The target was a bacterial PLAT domain-containing protein.

Target sequence: MADYQVQVKTGDVHNGGTNANVFITFHGSDGTSGPYELDTPVENNFEQGNLDAFTLQVDNAGKLQSINIQMDDTGTASGWYLQWVRVTDPSNTQYCFPYNGWMGGGDGPLEVSLTPSDMGNCS

Starting binder sequence: MKKFKFEVVFKDVNIADRLGENGGFKFKNGGDQGLSMKPSKDNKSLTFYVAADSEEDAKEIILQTVENMFGISEDKIKSMELLEEKQ

Structure prediction before any mutation:
């Protein structure tokens, strides 16, 4: 078991937030770890414009190659504007996974695979 | 645990430039931890949503987060106002 830090930026766009359940899977050099639900006790995850931060104590996937982000589109189904995901792995290596697009809401995918950008910084 | 909502207003800092920077954070005690942050429209404040056992613990978590995620030291904070506390 190892500590991953995950940060999720929901875009500040009209109706860009979601009440759906959201899951992350890590794909790395040592295999696949997940899926894991991204949830906190504070009940306002993935609201429009949010930066949500999560600590996960899970299996180590090694050097990250990609992640999978999945949502289940529960509740009043509306799209989610996912701007980016940042992951800090157990070795303190940071990875940025930009998306800058909609998921769910009838027209968007409920699952995306993302590869890291060249830089650790998200913007 | 209780749920706290704080408004944190910064001095002479625009947080838009900081949100994508070195954002790692680690709580002292480990385990599943999380929080939510919402920037103000002018990017001069953050609203924090944090779970903690006390108001003092929530403030400590917020100060750690601001330093570790955004590189903003406590002397750049103009105010920290508790807006809401729930069980």
């Amino acid at each position: 078991m190892a500590d991953y830090q995950v940060q999720v930026k929901t875009g500040d766009v009209h109706n860009g937030g979601t009440n759906a359940n959201v899951f992350i899977t890590f794909h790395g050099s040592d295999g696949t770890s997940g899926p894991y639900e991204l949830d906190t006790p504070v009940e306002n995850n993935f609201e429009q414009g949010n930066l949500d931060a999560f600590t996960l104590q899970v299996d180590n996937a090694g050097k990250l190659q990609s992640i999978n982000i999945q949502m289940d589109d529960t509740g009043t189904a509306s799209g989610w504007y996912l701007q980016w995901v940042r992951v800090t792995d157990p070795s303190n290596t940071q990875y940025c996974f930009p998306y800058n697009g909609w998921m769910g809401g009838g027209d968007g995918p409920l699952e995306v695979s993302l590869t890291p950008s060249d830089m650790g910084n998200c913007s | 645990m209780k749920k706290f909502k704080f408004e944190v207003v910064f001095k002479d800092v625009n947080i838009a430039d900081r949100l994508g920077e070195n954002g790692g954070f680690k709580f002292k005690n480990g385990g599943d931890q999380g929080l939510s942050m919402k920037p103000s429209k002018d990017n001069k404040s953050l609203t924090f949503y944090v779970a903690a056992d006390s108001e003092e613990d929530a403030k400590e978590i917020i100060l750690q987060t601001v330093e570790n995620m955004f590189g903003i030291s406590e002397d750049k904070i103009k105010s920290m106002e508790l807006l809401e506390e729930k069980q």

All structures and binding outcomes described here were computed, and none was measured.

## Variant 1: V50L

The V50L mutation was examined first, and it enhanced predicted binding. Position 50, on the binder's third strand, only grazed target V42 with either side chain. The binder also lost a salt bridge from K3 to target E43 and a backbone hydrogen bond from E21 to target R86, so the contacts did not explain the gain. This variant became the parent, the design on which further mutations were made.

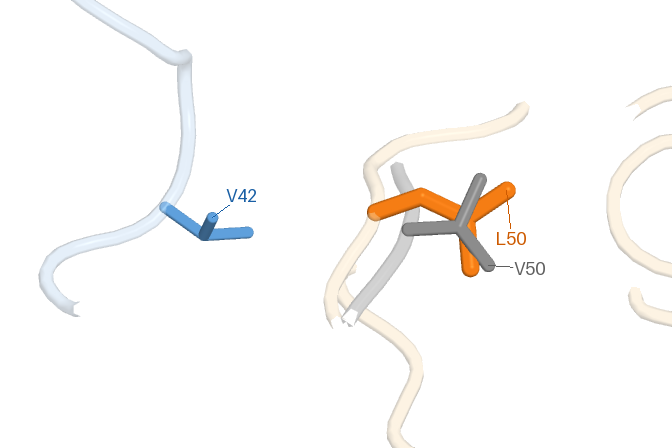
V50L beside target V42, with the old side chain in gray, the new one in orange and target residues in blue. Here and below, any dashes link polar atoms that lie close in one sampled model; only those that persist from model to model count as bonds in the text.

## Variant 2: G23D, G34E, A51K

Due to G23D, G34E and A51K, the modelled interaction was severely undermined, and no reliable bound arrangement emerged. In the parent, loop residue G23 had hydrogen-bonded through its backbone to target Q94. G34, on the second strand, had skimmed target D39 to P41, A53 and F54, while A51, on the third, had rested on target P41. Larger, charged side chains may have crowded these sites, but no single mutation could be blamed. The parent was kept.

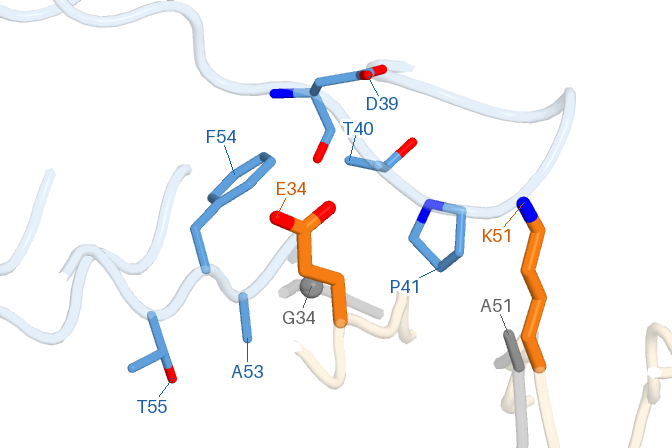
G34E and A51K with target D39, T40, P41, A53, F54 and T55.

## Variant 3: L19Q, N22G

The reading on L19Q with N22G was a probable gain in predicted affinity. In the binder's loop, L19 had touched target S123, whereas Q19 lay against target R86 and N121 and hydrogen-bonded to Q94. G22 gave up the backbone bond that N22 had made to target R86, but its neighbour G23 gained one to target Q7. An amide and a flexible glycine plausibly suited this polar surface, although their contributions were not separated. Both entered the new parent.

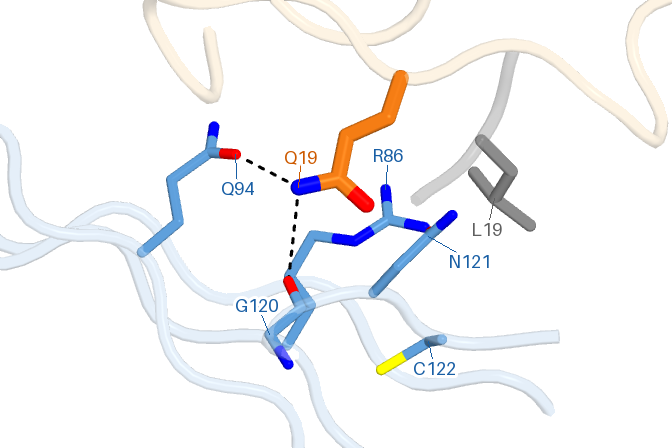
L19Q, with the old binder laid onto the new pose, near target R86, Q94, N121 and C122.

## Variant 4: F70E

When F70E was examined, predicted binding was greatly diminished. F70, on the binder's first helix, had covered target L51, and with glutamate the complex could not be modelled with confidence. A carboxylate is a poor partner for leucine, so the mutation probably broke up an important hydrophobic contact. It was discarded.

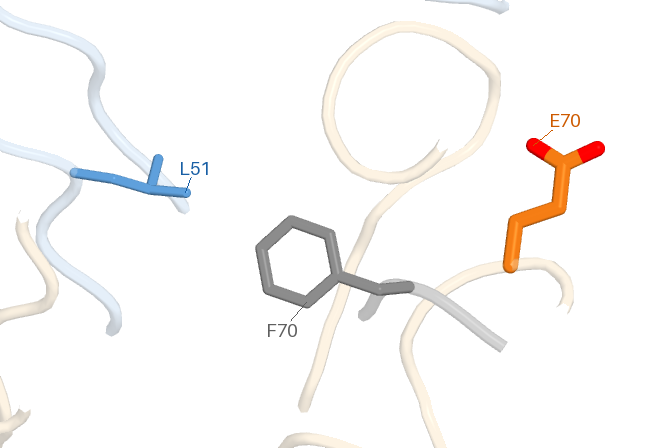
F70E, laid onto the earlier design's pose, beside target L51.

## Variant 5: D32V

D32V left the modelled interaction essentially undisturbed. In the binder's loop, D32 had leaned on target L56 and hydrogen-bonded to the backbone of Q57. Valine kept only the L56 contact, while the binder's G30 gained a backbone bond to Q57 and G31 rearranged its own. These neighbours may have compensated for the missing carboxylate. The parent retained D32.

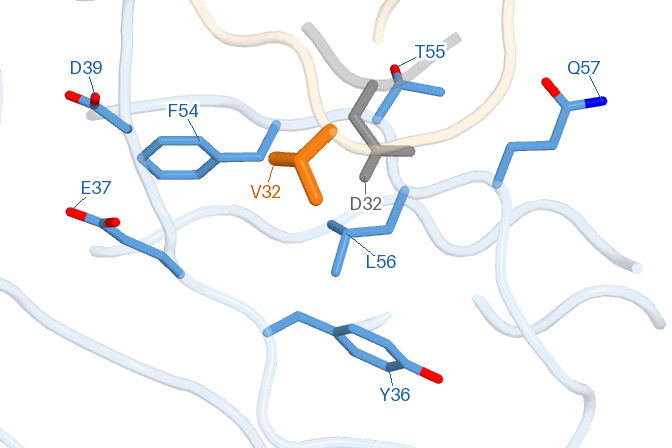
D32V with target residues including F54, T55, L56 and Q57.

## Variant 6: F27P

For F27P, the prediction was a likely gain in affinity. The binder's F27, a loop residue, had made no consistent contact with the target. Proline settled against target T55, and the binder's G23 gained a backbone hydrogen bond to target T88. Because its ring restricts the backbone, proline may also have steadied the loop in a useful shape. This variant became the parent.

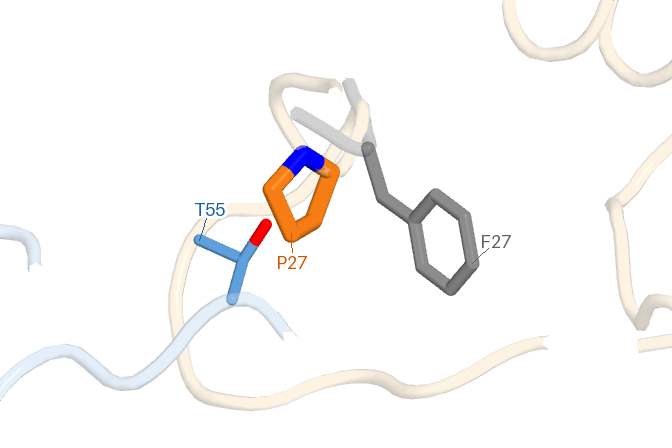
F27P beside target T55.

## Variant 7: G24P

G24P was examined next, and it diminished predicted binding. In the same loop, G24 had brushed target Q5 and Q7, whereas P24 pressed against target T88. Among other shifts, the flanking G23 and F25 lost their backbone hydrogen bonds to target T88 and T55. Proline seemed to reshape the loop, at a cost that new contacts did not repay in this sequence. The mutation was not kept.

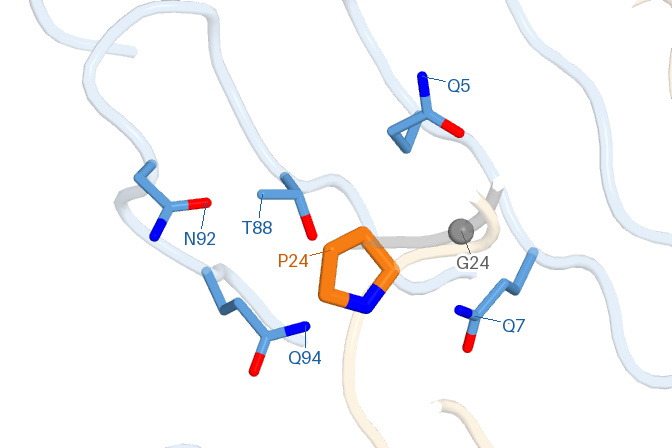
G24P with target Q5, Q7, T88, N92 and Q94.

## Variant 8: F25D, D32N

Due to F25D and D32N, the predicted interaction was badly undermined. The binder's F25 had lain across target A53, F54 and T55, with backbone hydrogen bonds to Q5 and T55, but D25 merely approached target N92. N32 lost the contacts with target L56 and Q57 and only grazed T55. Since position 32 had tolerated valine, exchanging the aromatic ring for a charge was the likelier cause, though it was not tested alone. The parent stood.

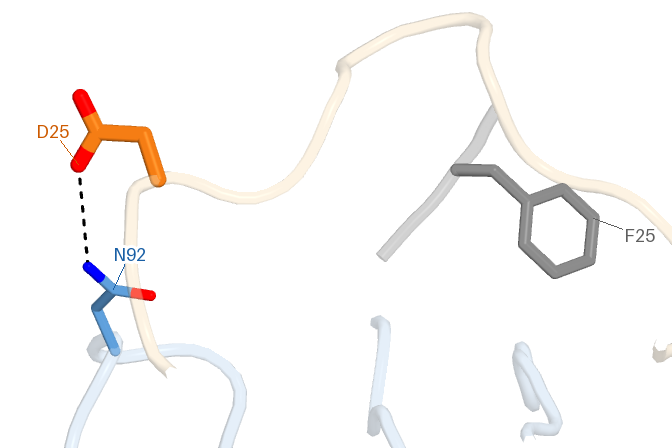
F25D, with the old binder laid onto the new pose, near target N92.

## Variant 9: G24P, G30K

The reading on G24P with G30K was a large probable loss in predicted affinity. P24 met target Q5 and T88, while the binder's F25 lost its contact with target F54. Further along the loop, G30 had sat lightly against target Q57, and lysine found no lasting partner. The result was poorer than with G24P alone, suggesting that G30K added a cost. Neither mutation was retained.

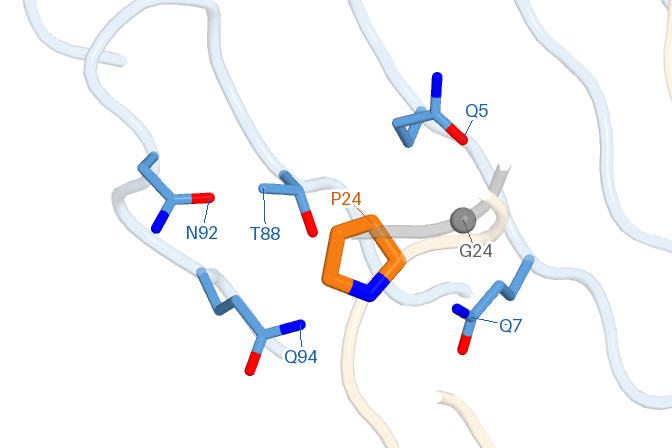
G24P with target Q5, Q7, T88, N92 and Q94.

## Variant 10: G30H

Here G30H was examined, and computed binding was diminished by it. Like glycine, histidine made only glancing contact with target Q57. Hydrogen bonds shifted elsewhere, including the loss of one from the binder's K3 to the backbone of target P41. The local contacts offered little explanation, but the loop may have needed a backbone shape that glycine adopts more easily. G30 stayed.

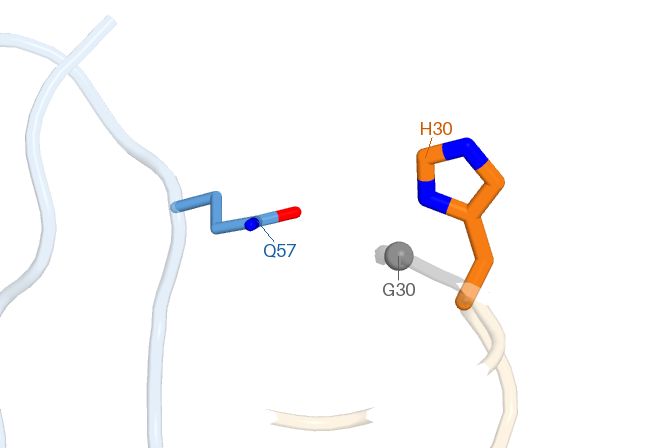
G30H, with the old binder laid onto the new pose, beside target Q57.

## Variant 11: G30K, Q33K, Y49W

With G30K, Q33K and Y49W, the modelled interaction was undermined. Loop residue K33 preserved the backbone pairing of Q33 with target T55, and W49, on the third strand, covered target V42 and N44 as tyrosine had. K30 again lacked a stable contact, and the binder lost the bond from G31 to target Q57 and the salt bridge from K26 to target D3. Earlier results cast suspicion on G30K without proving it responsible. The parent was unchanged.

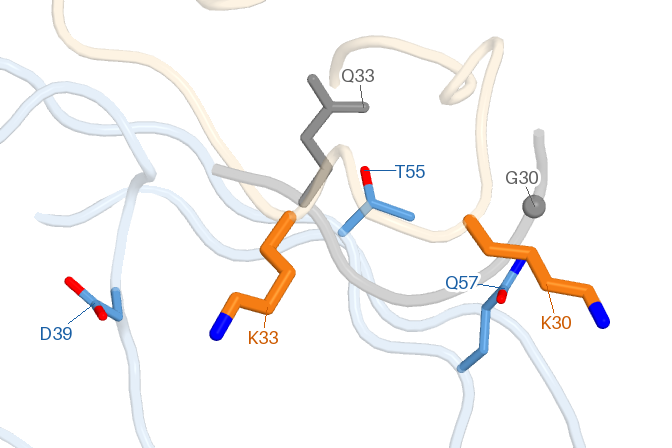
Q33K and G30K with target D39, T55 and Q57.

## Variant 12: E21K

For E21K, the prediction was probably no real difference in affinity. In the binder's loop, E21 had only skirted target R86 and Q94. K21 lay along target N121 and hydrogen-bonded to R86 through its backbone. The binder's G20 and G22 gained backbone bonds to target C122 and R86, and Q19 switched from target R86 to K9. These gains were apparently offset by losses, including the bonds from G23 to target T88 and from F25 to target Q5. The parent was kept.

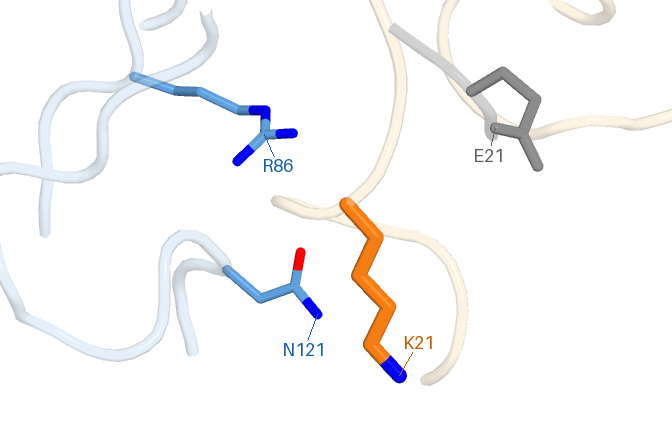
E21K, with the old binder laid onto the new pose, near target R86 and N121.

## Variant 13: E21K, G24P, Y49W

When E21K, G24P and Y49W were examined together, predicted binding was largely unaffected. K21 again touched target N121, P24 met target Q5 and T88, and W49 stayed over target V42 and N44. The binder's G20 paired with the backbone of target C122, while F25 lost contact with target F54. The penalty seen earlier with proline thus appeared to depend on the surrounding sequence. The combination was not adopted.

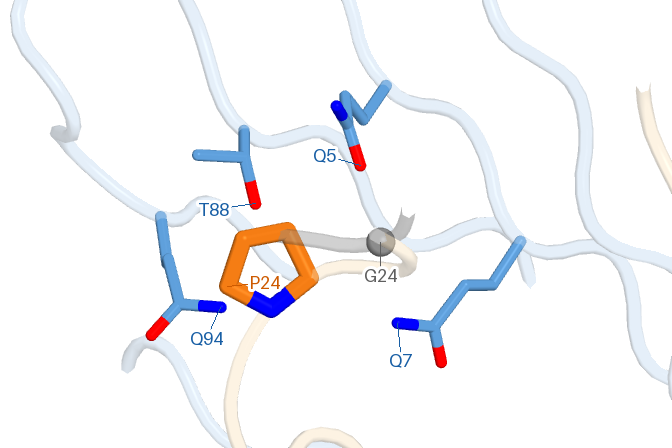
G24P with target Q5, Q7, T88 and Q94.

## Variant 14: G34E

Due to G34E, the computed interaction was sharply undermined. Where glycine had fitted lightly against the target, glutamate pushed against target T40 and F54. The binder's F25 lost both its contact with F54 and its backbone bond to target T55. A bulky, charged side chain probably disturbed the close approach of the binder's second strand, which could also have contributed to the result of variant 2. Glycine was retained.

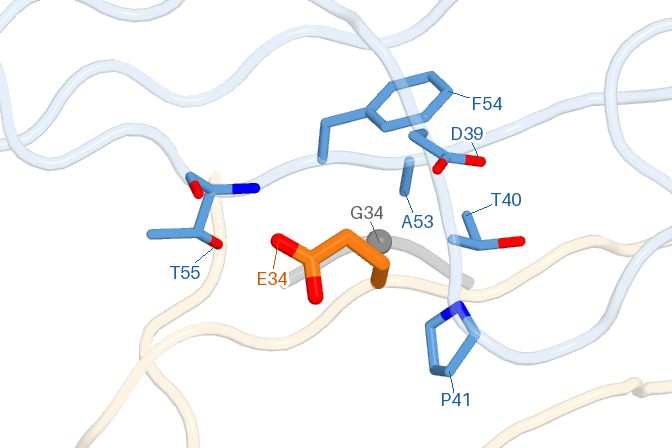
G34E with target D39, T40, P41, A53, F54 and T55.

## Variant 15: L35A, A51I

The reading on L35A with A51I was a likely steep loss in predicted affinity. On the second strand, A35 kept the backbone pairing with target A53 but lost leucine's side-chain contact with it. On the third, I51 reached target V42 as well as P41, while the binder's K3 lost its contact with V42. Either a cavity at position 35 or crowding at position 51 could have been responsible. Both mutations were dropped.

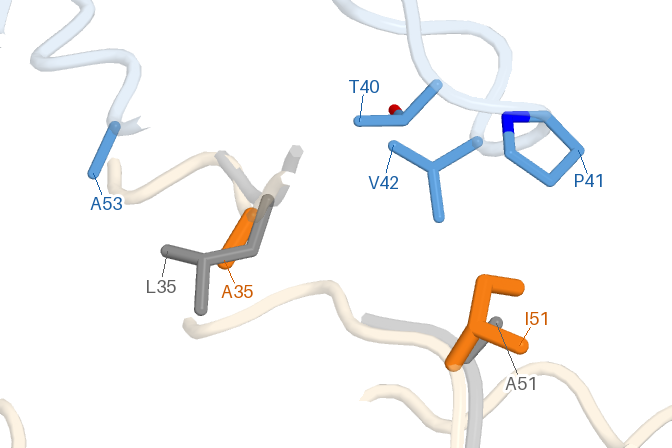
L35A and A51I with target T40, P41, V42 and A53.

## Variant 16: K26M

K26M was examined alone, and it greatly diminished predicted binding. The binder's K26, a loop residue, had formed a salt bridge with target D3. Uncharged methionine instead lay against target A53, which the binder's F25 no longer contacted, and G23 lost its backbone bonds to target Q7 and T88. Lysine may have helped to position the loop, whereas methionine seemed to compete for the place of F25. The parent stood.

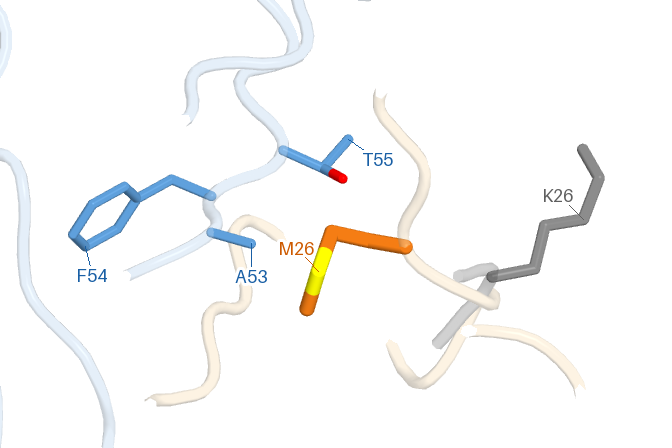
K26M, with the old binder laid onto the new pose, near target A53, F54 and T55.

## Variant 17: E21K, Q33K, Y49W

Due to E21K, Q33K and Y49W, the predicted interaction was reinforced. K21 contacted target N121, and the backbones of binder residues 20 to 22 bonded to target C122 and R86. K33 kept the pairing with target T55, and W49 remained over target V42 and N44. These contacts closely resembled those of E21K alone, which had been neutral, so they did not explain the gain. The three mutations were carried forward together as the new parent.

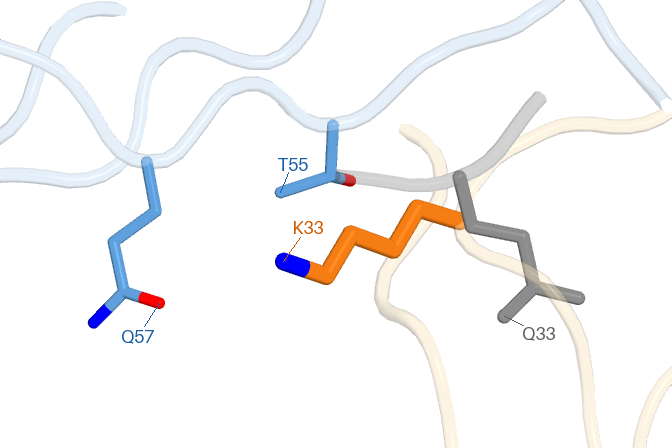
Q33K with target T55 and Q57.

## Variant 18: M69R

For M69R, the prediction was probably a large loss in affinity. M69, on the binder's first helix, had nestled against target Q7, L51 and A53. Arginine hydrogen-bonded to Q7 but left the two nonpolar residues and brought its positive charge close to target R86. Lost hydrophobic contact and charge repulsion likely outweighed the new bond. The mutation was not kept.

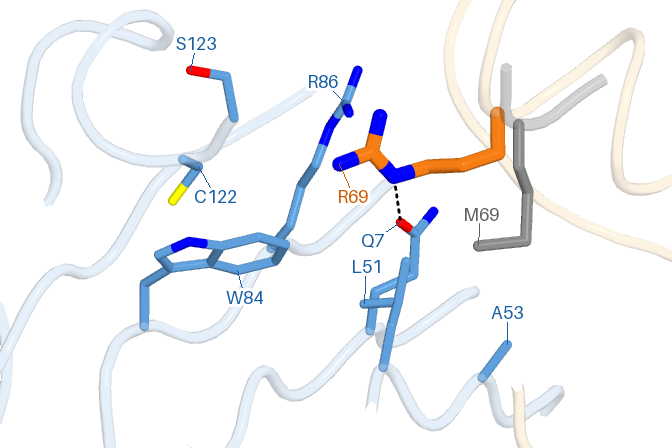
M69R with target residues including Q7, L51, A53, W84 and R86.

## What the predictions favored

The best design was variant 17, which carried L19Q, E21K, N22G, F27P, Q33K, Y49W and V50L. It had a confidently modelled interface and was predicted to bind far better than the starting design.

Final binder sequence: MKKFKFEVVFKDVNIADRQGKGGGFKPKNGGDKGLSMKPSKDNKSLTFWLAADSEEDAKEIILQTVENMFGISEDKIKSMELLEEKQ

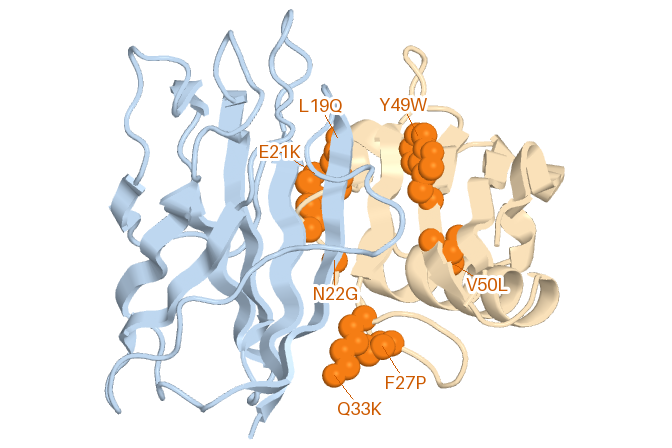
The final complex, with the target in pale blue, the binder in pale orange and side chains that differ from the start as orange spheres.

The predictions favored a binder that paired its backbone with the target's strand at L51, A53 and T55, using binder residues 37, 35 and 33. Around this pairing they favored nonpolar side chains, with M37, M69 and F70 on target L51, F25 on target A53 and F54, and P27 on target T55. At the target's neighbouring loop, an aromatic residue at binder position 49 covered V42 and N44, while the binder's S36 hydrogen-bonded to target N45 and D52.

The polar surface around target Q7, K9, R86 and C122 was met by Q19 and the backbone of a glycine-rich loop. Glycine was preferred at binder positions 30 and 34. So was lysine at 26, although its salt bridge was not among the final design's main contacts.

The predictions disfavored charges at binder positions 69 and 70, glutamate at 34 and, depending on context, proline at 24. Charge at 25, a smaller residue at 35 and a larger one at 51 were also suspect, but were tested only in combinations. A new contact often brought no predicted benefit when established ones were lost alongside it.